Q: The target is the plasmid stabilization system protein ParE from an unclassified Parabacteroides: MARRIVWTQNANLTLKDTLLYFRKRNGNNKYSRQLYDKFNEILLLVAQSPTIGGQTEIDNVRYIIPHPDYMIFYQYDTRKITVLTLWDCRQDPNRLKTKNS

The starting nanobody, numbered sequentially along its chain, is: QVQLVESGGGLVQPGGSLRLSCAASGFLSRSAVMGWYRQAPGKQRELVARFPSGGSIKYADSVKGRFTISGDNAKNTVYLQMNSLKPEDTAVYYCNARQLDLRDLDIAYAYWGQGTQVTVSS

A: All structures and binding outcomes here are computer predictions, not measurements.

Q: What happens with leucine in place of the binder's Arg30 in CDR1 and tyrosine in place of Lys58 in CDR2?

A: This variant scores far below the starting design, which remains the baseline. Arg30 hydrogen-bonds to the target's Gln55 and, through its backbone, to Glu57 and Tyr63, while Lys58 only grazes Asp69. The variant has no reliable pose. Leucine may suit that polar loop poorly, but neither mutation is tested alone.

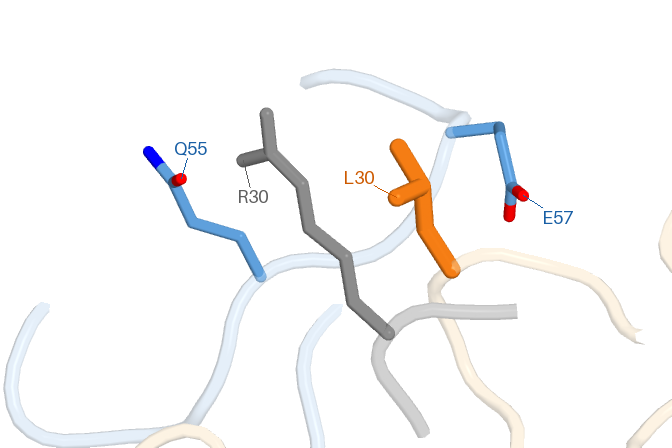
Leucine (orange) in place of Arg30 (gray), with the target's Gln55 and Glu57 (blue). Each close-up shows one of several predicted models, with close polar atoms joined by dashes; the text follows the consensus of the predictions, so the two can differ.

Q: What about isoleucine in place of Phe27 in CDR1, with arginine in place of Gly55 in CDR2?

A: Predicted binding is about the same, so the baseline stays. Phe27 rests against the target's Glu57, and Gly55 brushes Ile65. Neither replacement keeps a steady contact, suggesting that these positions contribute little.

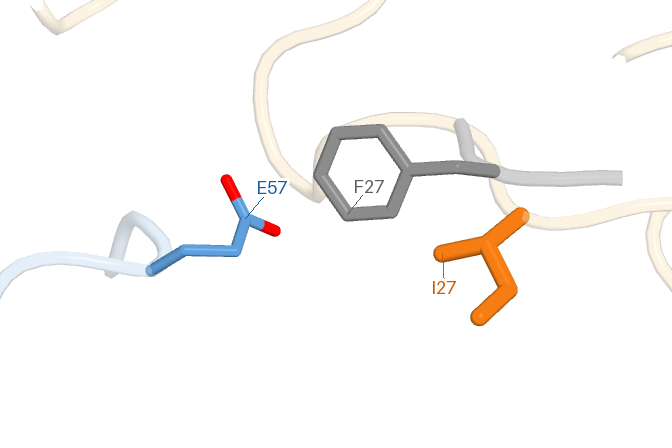
Isoleucine in place of Phe27, with the target's Glu57.

Q: And serine in place of both Asp106 and Ala110 in CDR3?

A: The pair is expected to help and joins the baseline. Asp106 hardly reaches the target's Asn10, and Ser106 has no consistent partner. Ala110 lies against the target's Pro93, whereas Ser110 hydrogen-bonds to that proline's backbone, packs on Leu96 and forms backbone hydrogen bonds with Lys97 and Thr98. This hold on the target's tail may contribute, though the credit cannot be divided between the serines.

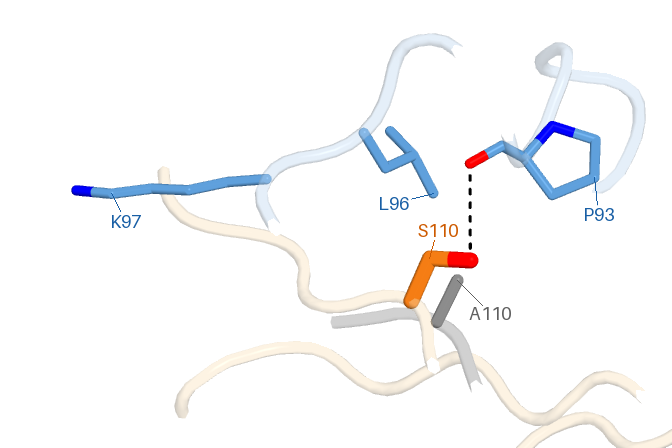
Serine in place of Ala110, with the target's Pro93, Leu96 and Lys97.

Q: How does CDR1 take lysine in place of Arg30 and asparagine in place of Ser31?

A: The result is expected to be a much weaker binder and is set aside. In the baseline, Arg30 forms a salt bridge with the target's Glu57, and Ser31 nestles against Tyr63 and Phe73. No dependable pose emerges for the variant. Lysine keeps the charge, so crowding of those rings by the larger asparagine is a plausible cause.

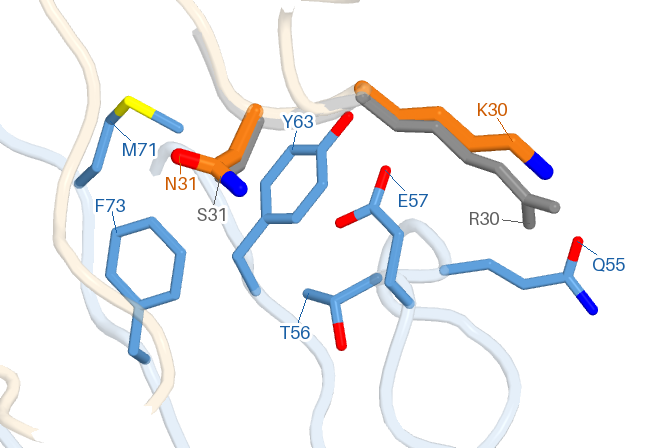
Lysine in place of Arg30 and asparagine in place of Ser31, with target residues including Glu57, Tyr63 and Phe73.

Q: What does glycine in place of Arg50 in CDR2 do?

A: It is computed to be highly unfavorable and is dropped. Arg50 makes a salt bridge with the target's Asp69 and leans on Cys89. Glycine can do neither, and the complex no longer settles into a trustworthy pose. This lone mutation suggests that the long, positive side chain is an anchor.

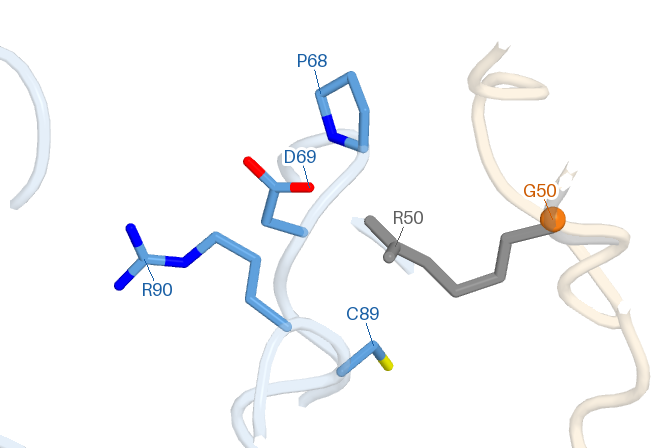
Glycine in place of Arg50, laid onto the baseline pose, with the target's Pro68, Asp69, Cys89 and Arg90.

Q: What of threonine in place of Ser29 in CDR1, plus tryptophan in place of Pro52 in CDR2?

A: The variant scores well below the baseline, by a large margin, and is discarded. Where Pro52 skims the target's Ile65, tryptophan spreads across Ile65, Pro68, Asp69, Met71 and Cys89. However, Thr29 loses serine's hydrogen bond to the target's Glu57, and the binder's Phe27 and Arg30 lose contacts with that glutamate too. Either mutation might dislodge CDR1, and the extra packing does not compensate.

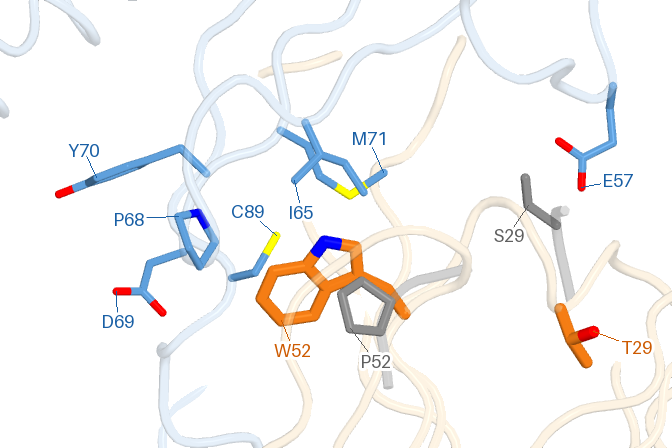
Tryptophan in place of Pro52 and threonine in place of Ser29, with target residues including Glu57, Ile65 and Met71.

Q: And glutamate in place of Leu100 in CDR3?

A: That is expected to hurt badly, so leucine stays. Leu100 packs against Phe73 and Trp87 on the target's strands, and with glutamate there is no credible pose. Burying a charge against these aromatic rings is probably too costly.

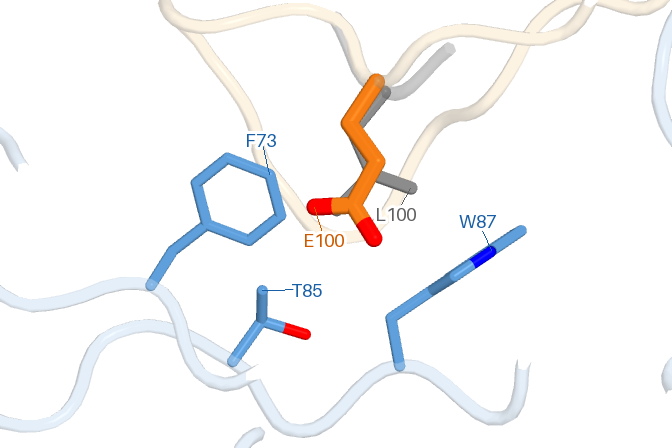
Glutamate in place of Leu100, with the target's Phe73, Thr85 and Trp87.

Q: How does serine in place of Ala108 in CDR3 fare?

A: This variant is expected to be a stronger binder and becomes the baseline. Ala108 touches the target's Leu96, while Ser108 packs on Trp87 and hydrogen-bonds to it. The binder's Tyr37 and Asn96 also reach the target's Gln91, although Arg30 loses its salt bridge. A small hydroxyl-bearing side chain seems well suited to the polar edge of the tryptophan ring.

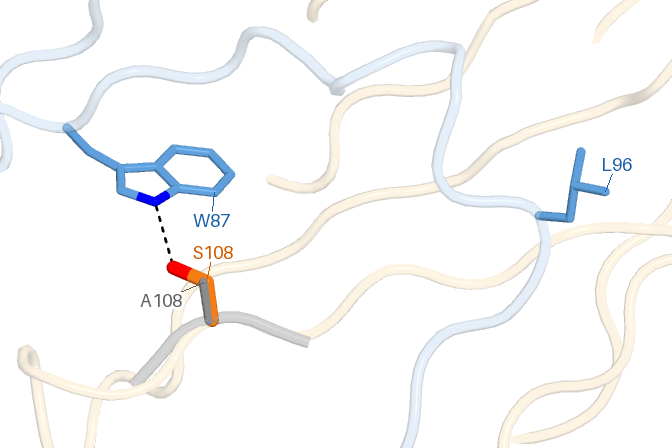
Serine in place of Ala108, with the target's Trp87 and Leu96.

Q: What if CDR3 has tryptophan in place of Leu102 and histidine in place of Leu105?

A: Together they are computed to be very unfavorable, and both leucines stay. Leu102 sits against the target's Thr56, Ile58 and Phe73, and Leu105 against Leu84 and Thr85. The variant yields no convincing pose. Tryptophan may be too bulky or histidine too polar for these largely hydrophobic patches.

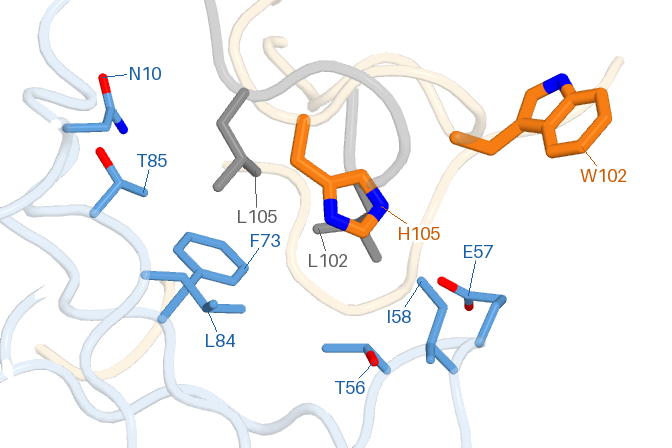
Tryptophan in place of Leu102 and histidine in place of Leu105, laid onto the baseline pose, with target residues including Ile58, Phe73 and Leu84.

Q: What comes of arginine in place of Gly54 in CDR2 and aspartate in place of Ser110 in CDR3?

A: The pair scores below the baseline and is not kept. Arginine exchanges a faint touch on the target's Ile65 for packing on the target's own Gly54. Ser110 at this stage hydrogen-bonds to the target's Gln91 and Thr98, whereas aspartate finds no steady partner. A negative charge may fit poorly here, but the arginine could also be responsible.

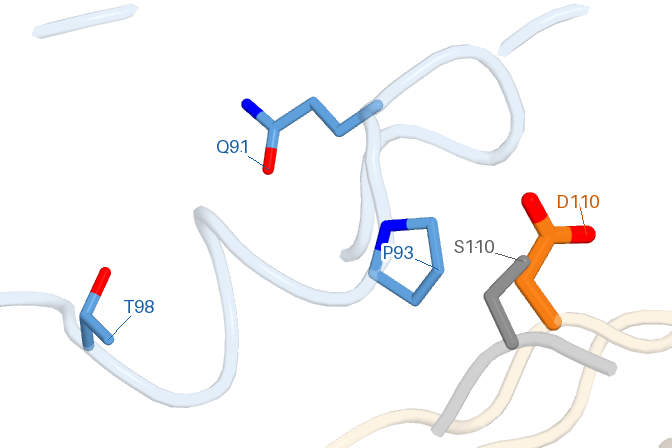
Aspartate in place of Ser110, with the target's Gln91, Pro93 and Thr98.

Q: And histidine in place of Ser53 in CDR2, with isoleucine in place of Leu102 in CDR3?

A: These are expected to hurt, leaving the baseline as it is. His53 keeps the backbone hydrogen bond to the target's Tyr63, and Ile102 still meets Thr56, Ile58 and Phe73. Contacts elsewhere are both gained and lost, offering no clear explanation.

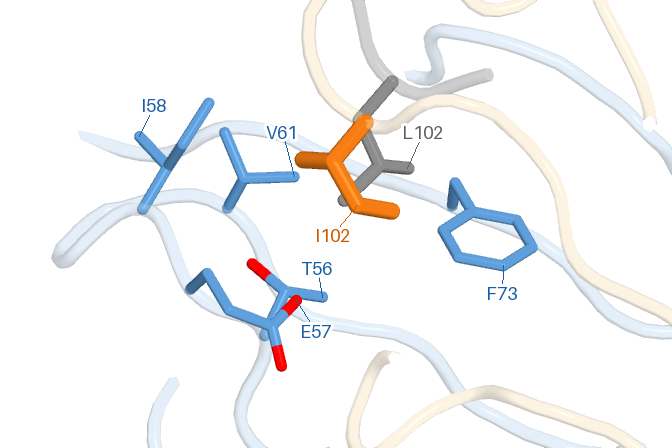
Isoleucine in place of Leu102, with target residues including Thr56, Ile58 and Phe73.

Q: What about valine in place of Pro52 in CDR2 and tyrosine in place of Arg98 in CDR3?

A: This variant scores above the baseline and replaces it. Valine keeps proline's contact with the target's Ile65 and adds Tyr63. Tyrosine gives up arginine's hydrogen bonds to the backbone of the target's Asp88 and Arg90, but packs on Cys89 as well as Trp87 and Gln91. Snugger packing at either position could account for the gain.

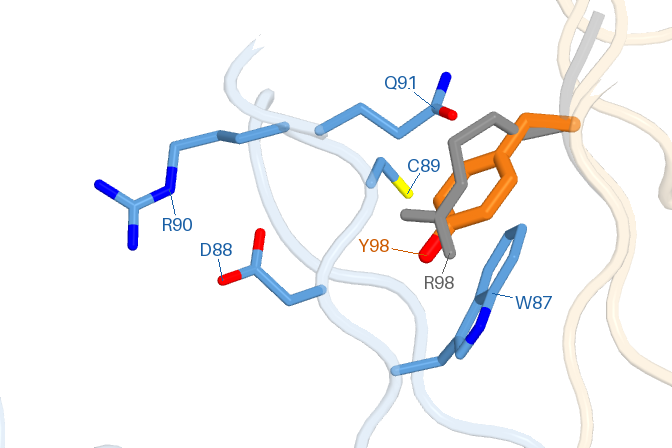
Tyrosine in place of Arg98, with the target's Trp87 through Gln91.

Q: What happens in CDR1 with asparagine in place of Arg30 and phenylalanine in place of Val33?

A: A much weaker binder is expected, so neither is carried forward. Arg30 lies along the target's Gln55, Thr56 and Glu57, while asparagine only grazes Gln55 and Tyr63. Phenylalanine adds the target's Met71 to valine's contacts with Trp87 and Cys89. The pose shifts, and the binder's Arg50 loses its salt bridge to Asp69. Lost reach at 30, added bulk at 33, or both could be the cause.

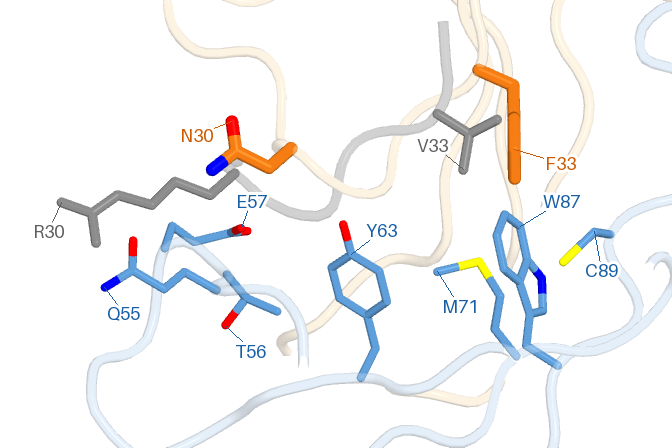
Asparagine in place of Arg30 and phenylalanine in place of Val33, with target residues including Gln55, Met71 and Trp87.

Q: And lysine in place of Arg30 by itself?

A: It is computed to be about neutral, and the baseline keeps arginine. Lysine likewise lies along the target's Gln55, Thr56 and Glu57 and retains the backbone hydrogen bond to Glu57. Either long, positive side chain appears to serve. That points to Asn31 as the trouble in the earlier pairing, although the baseline has since changed.

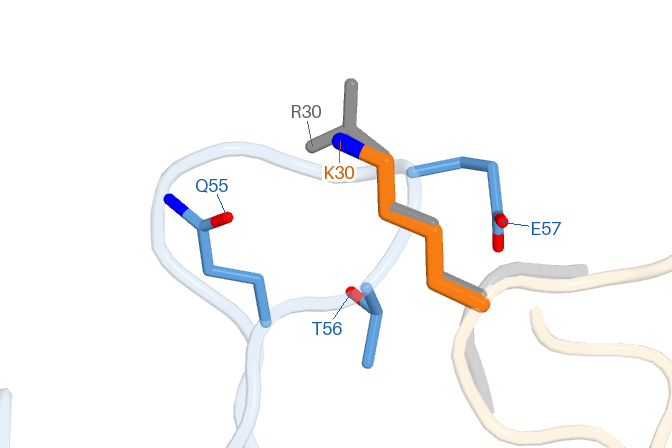
Lysine in place of Arg30, with the target's Gln55, Thr56 and Glu57.

Q: How about serine in place of Arg30 in CDR1 and isoleucine in place of Leu100 in CDR3?

A: The combination scores far below the baseline and is rejected. Serine hydrogen-bonds to the backbone of the target's Gln55 but loses arginine's packing along that loop. Isoleucine still meets the target's Phe73 and Trp87. The shortened side chain at 30 is the more visible loss, though isoleucine's branching may matter too.

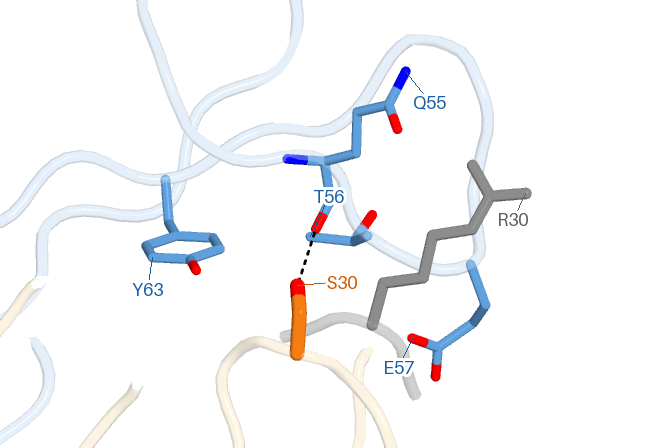
Serine in place of Arg30, with the target's Gln55, Thr56, Glu57 and Tyr63.

Q: What if CDR3 reverts to arginine in place of Tyr98 and alanine in place of Ser110?

A: The variant scores about level with the baseline, which stands. Arginine regains its hydrogen bonds to the backbone of the target's Asp88 and Arg90. Alanine loses serine's bond to the target's Gln91 but pairs with Thr98 backbone to backbone. Unless these effects cancel, neither Tyr98 nor Ser110 is essential, and their earlier partners, Val52 and Ser106, may deserve more credit.

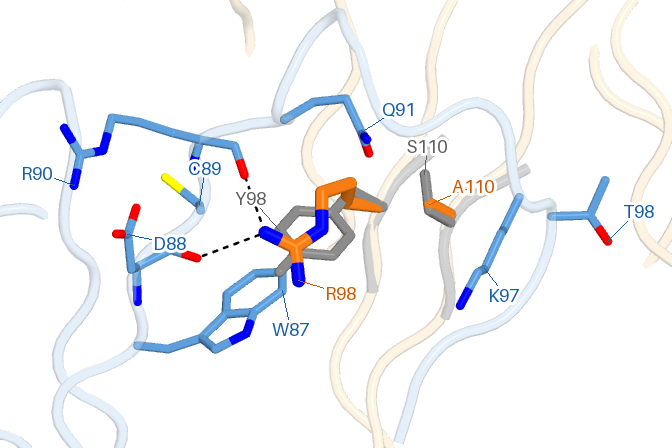
Arginine in place of Tyr98 and alanine in place of Ser110, with target residues including Trp87, Arg90, Gln91 and Thr98.

Q: And phenylalanine in place of Val52 in CDR2, with methionine in place of Leu102 in CDR3?

A: They are computed to be unfavorable and are left out. Phenylalanine keeps the target's Ile65 and reaches Met71 and Cys89, but loses Tyr63. Methionine keeps the target's Phe73 but loses Thr56. As with tryptophan, a large ring at 52 accompanies a decline, though neither ring is tested alone.

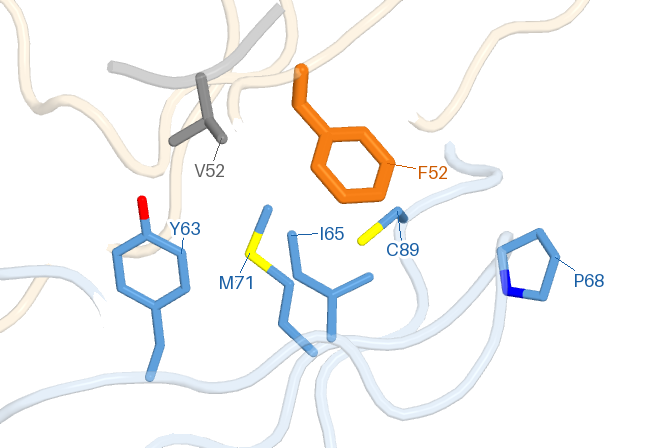
Phenylalanine in place of Val52, with the target's Tyr63, Ile65, Pro68, Met71 and Cys89.

Q: Which design comes out best overall?

A: It is the one with valine in place of Pro52, tyrosine in place of Arg98, and serine in place of Asp106, Ala108 and Ala110. It is expected to be a much stronger binder than the start, and its interface is confidently modelled. Its sequence is: QVQLVESGGGLVQPGGSLRLSCAASGFLSRSAVMGWYRQAPGKQRELVARFVSGGSIKYADSVKGRFTISGDNAKNTVYLQMNSLKPEDTAVYYCNAYQLDLRDLSISYSYWGQGTQVTVSS

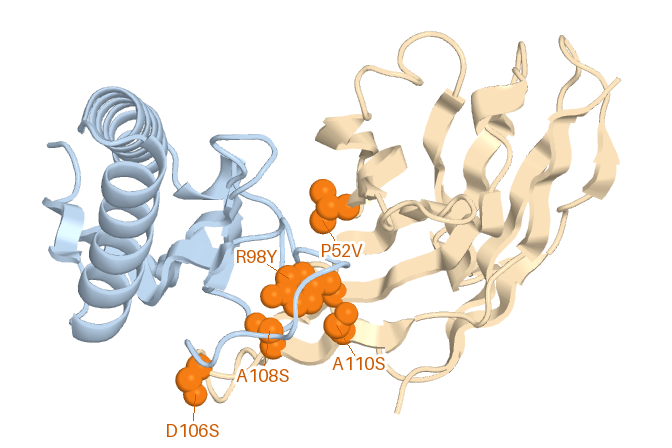
The final complex, with the target pale blue, the binder pale orange and the side chains that differ from the start as orange spheres.

Q: What does this target want from a binder?

A: The predictions favor hydrophobic cover for the target's strands, with charged and polar contacts around it. The clearest evidence supports the binder's Leu100 against Phe73 and Trp87, Arg50 opposite Asp69, and Ser108 hydrogen-bonded to Trp87. They also favor arginine or lysine at binder position 30, along the target's Gln55 to Glu57 loop.

Paired mutations more tentatively support a small serine at 31, compact valines at 33 and 52, and leucines at 102 and 105. Position 98 appears to accept tyrosine or arginine, and 110 serine or alanine.

The predictions argue against a negative charge at 100 and against removing the side chain at 50. Less certainly, they disfavor shorter, uncharged residues at 30, aspartate at 110, and large rings at 33, 52 or 102, where any added contact comes with weaker predicted binding.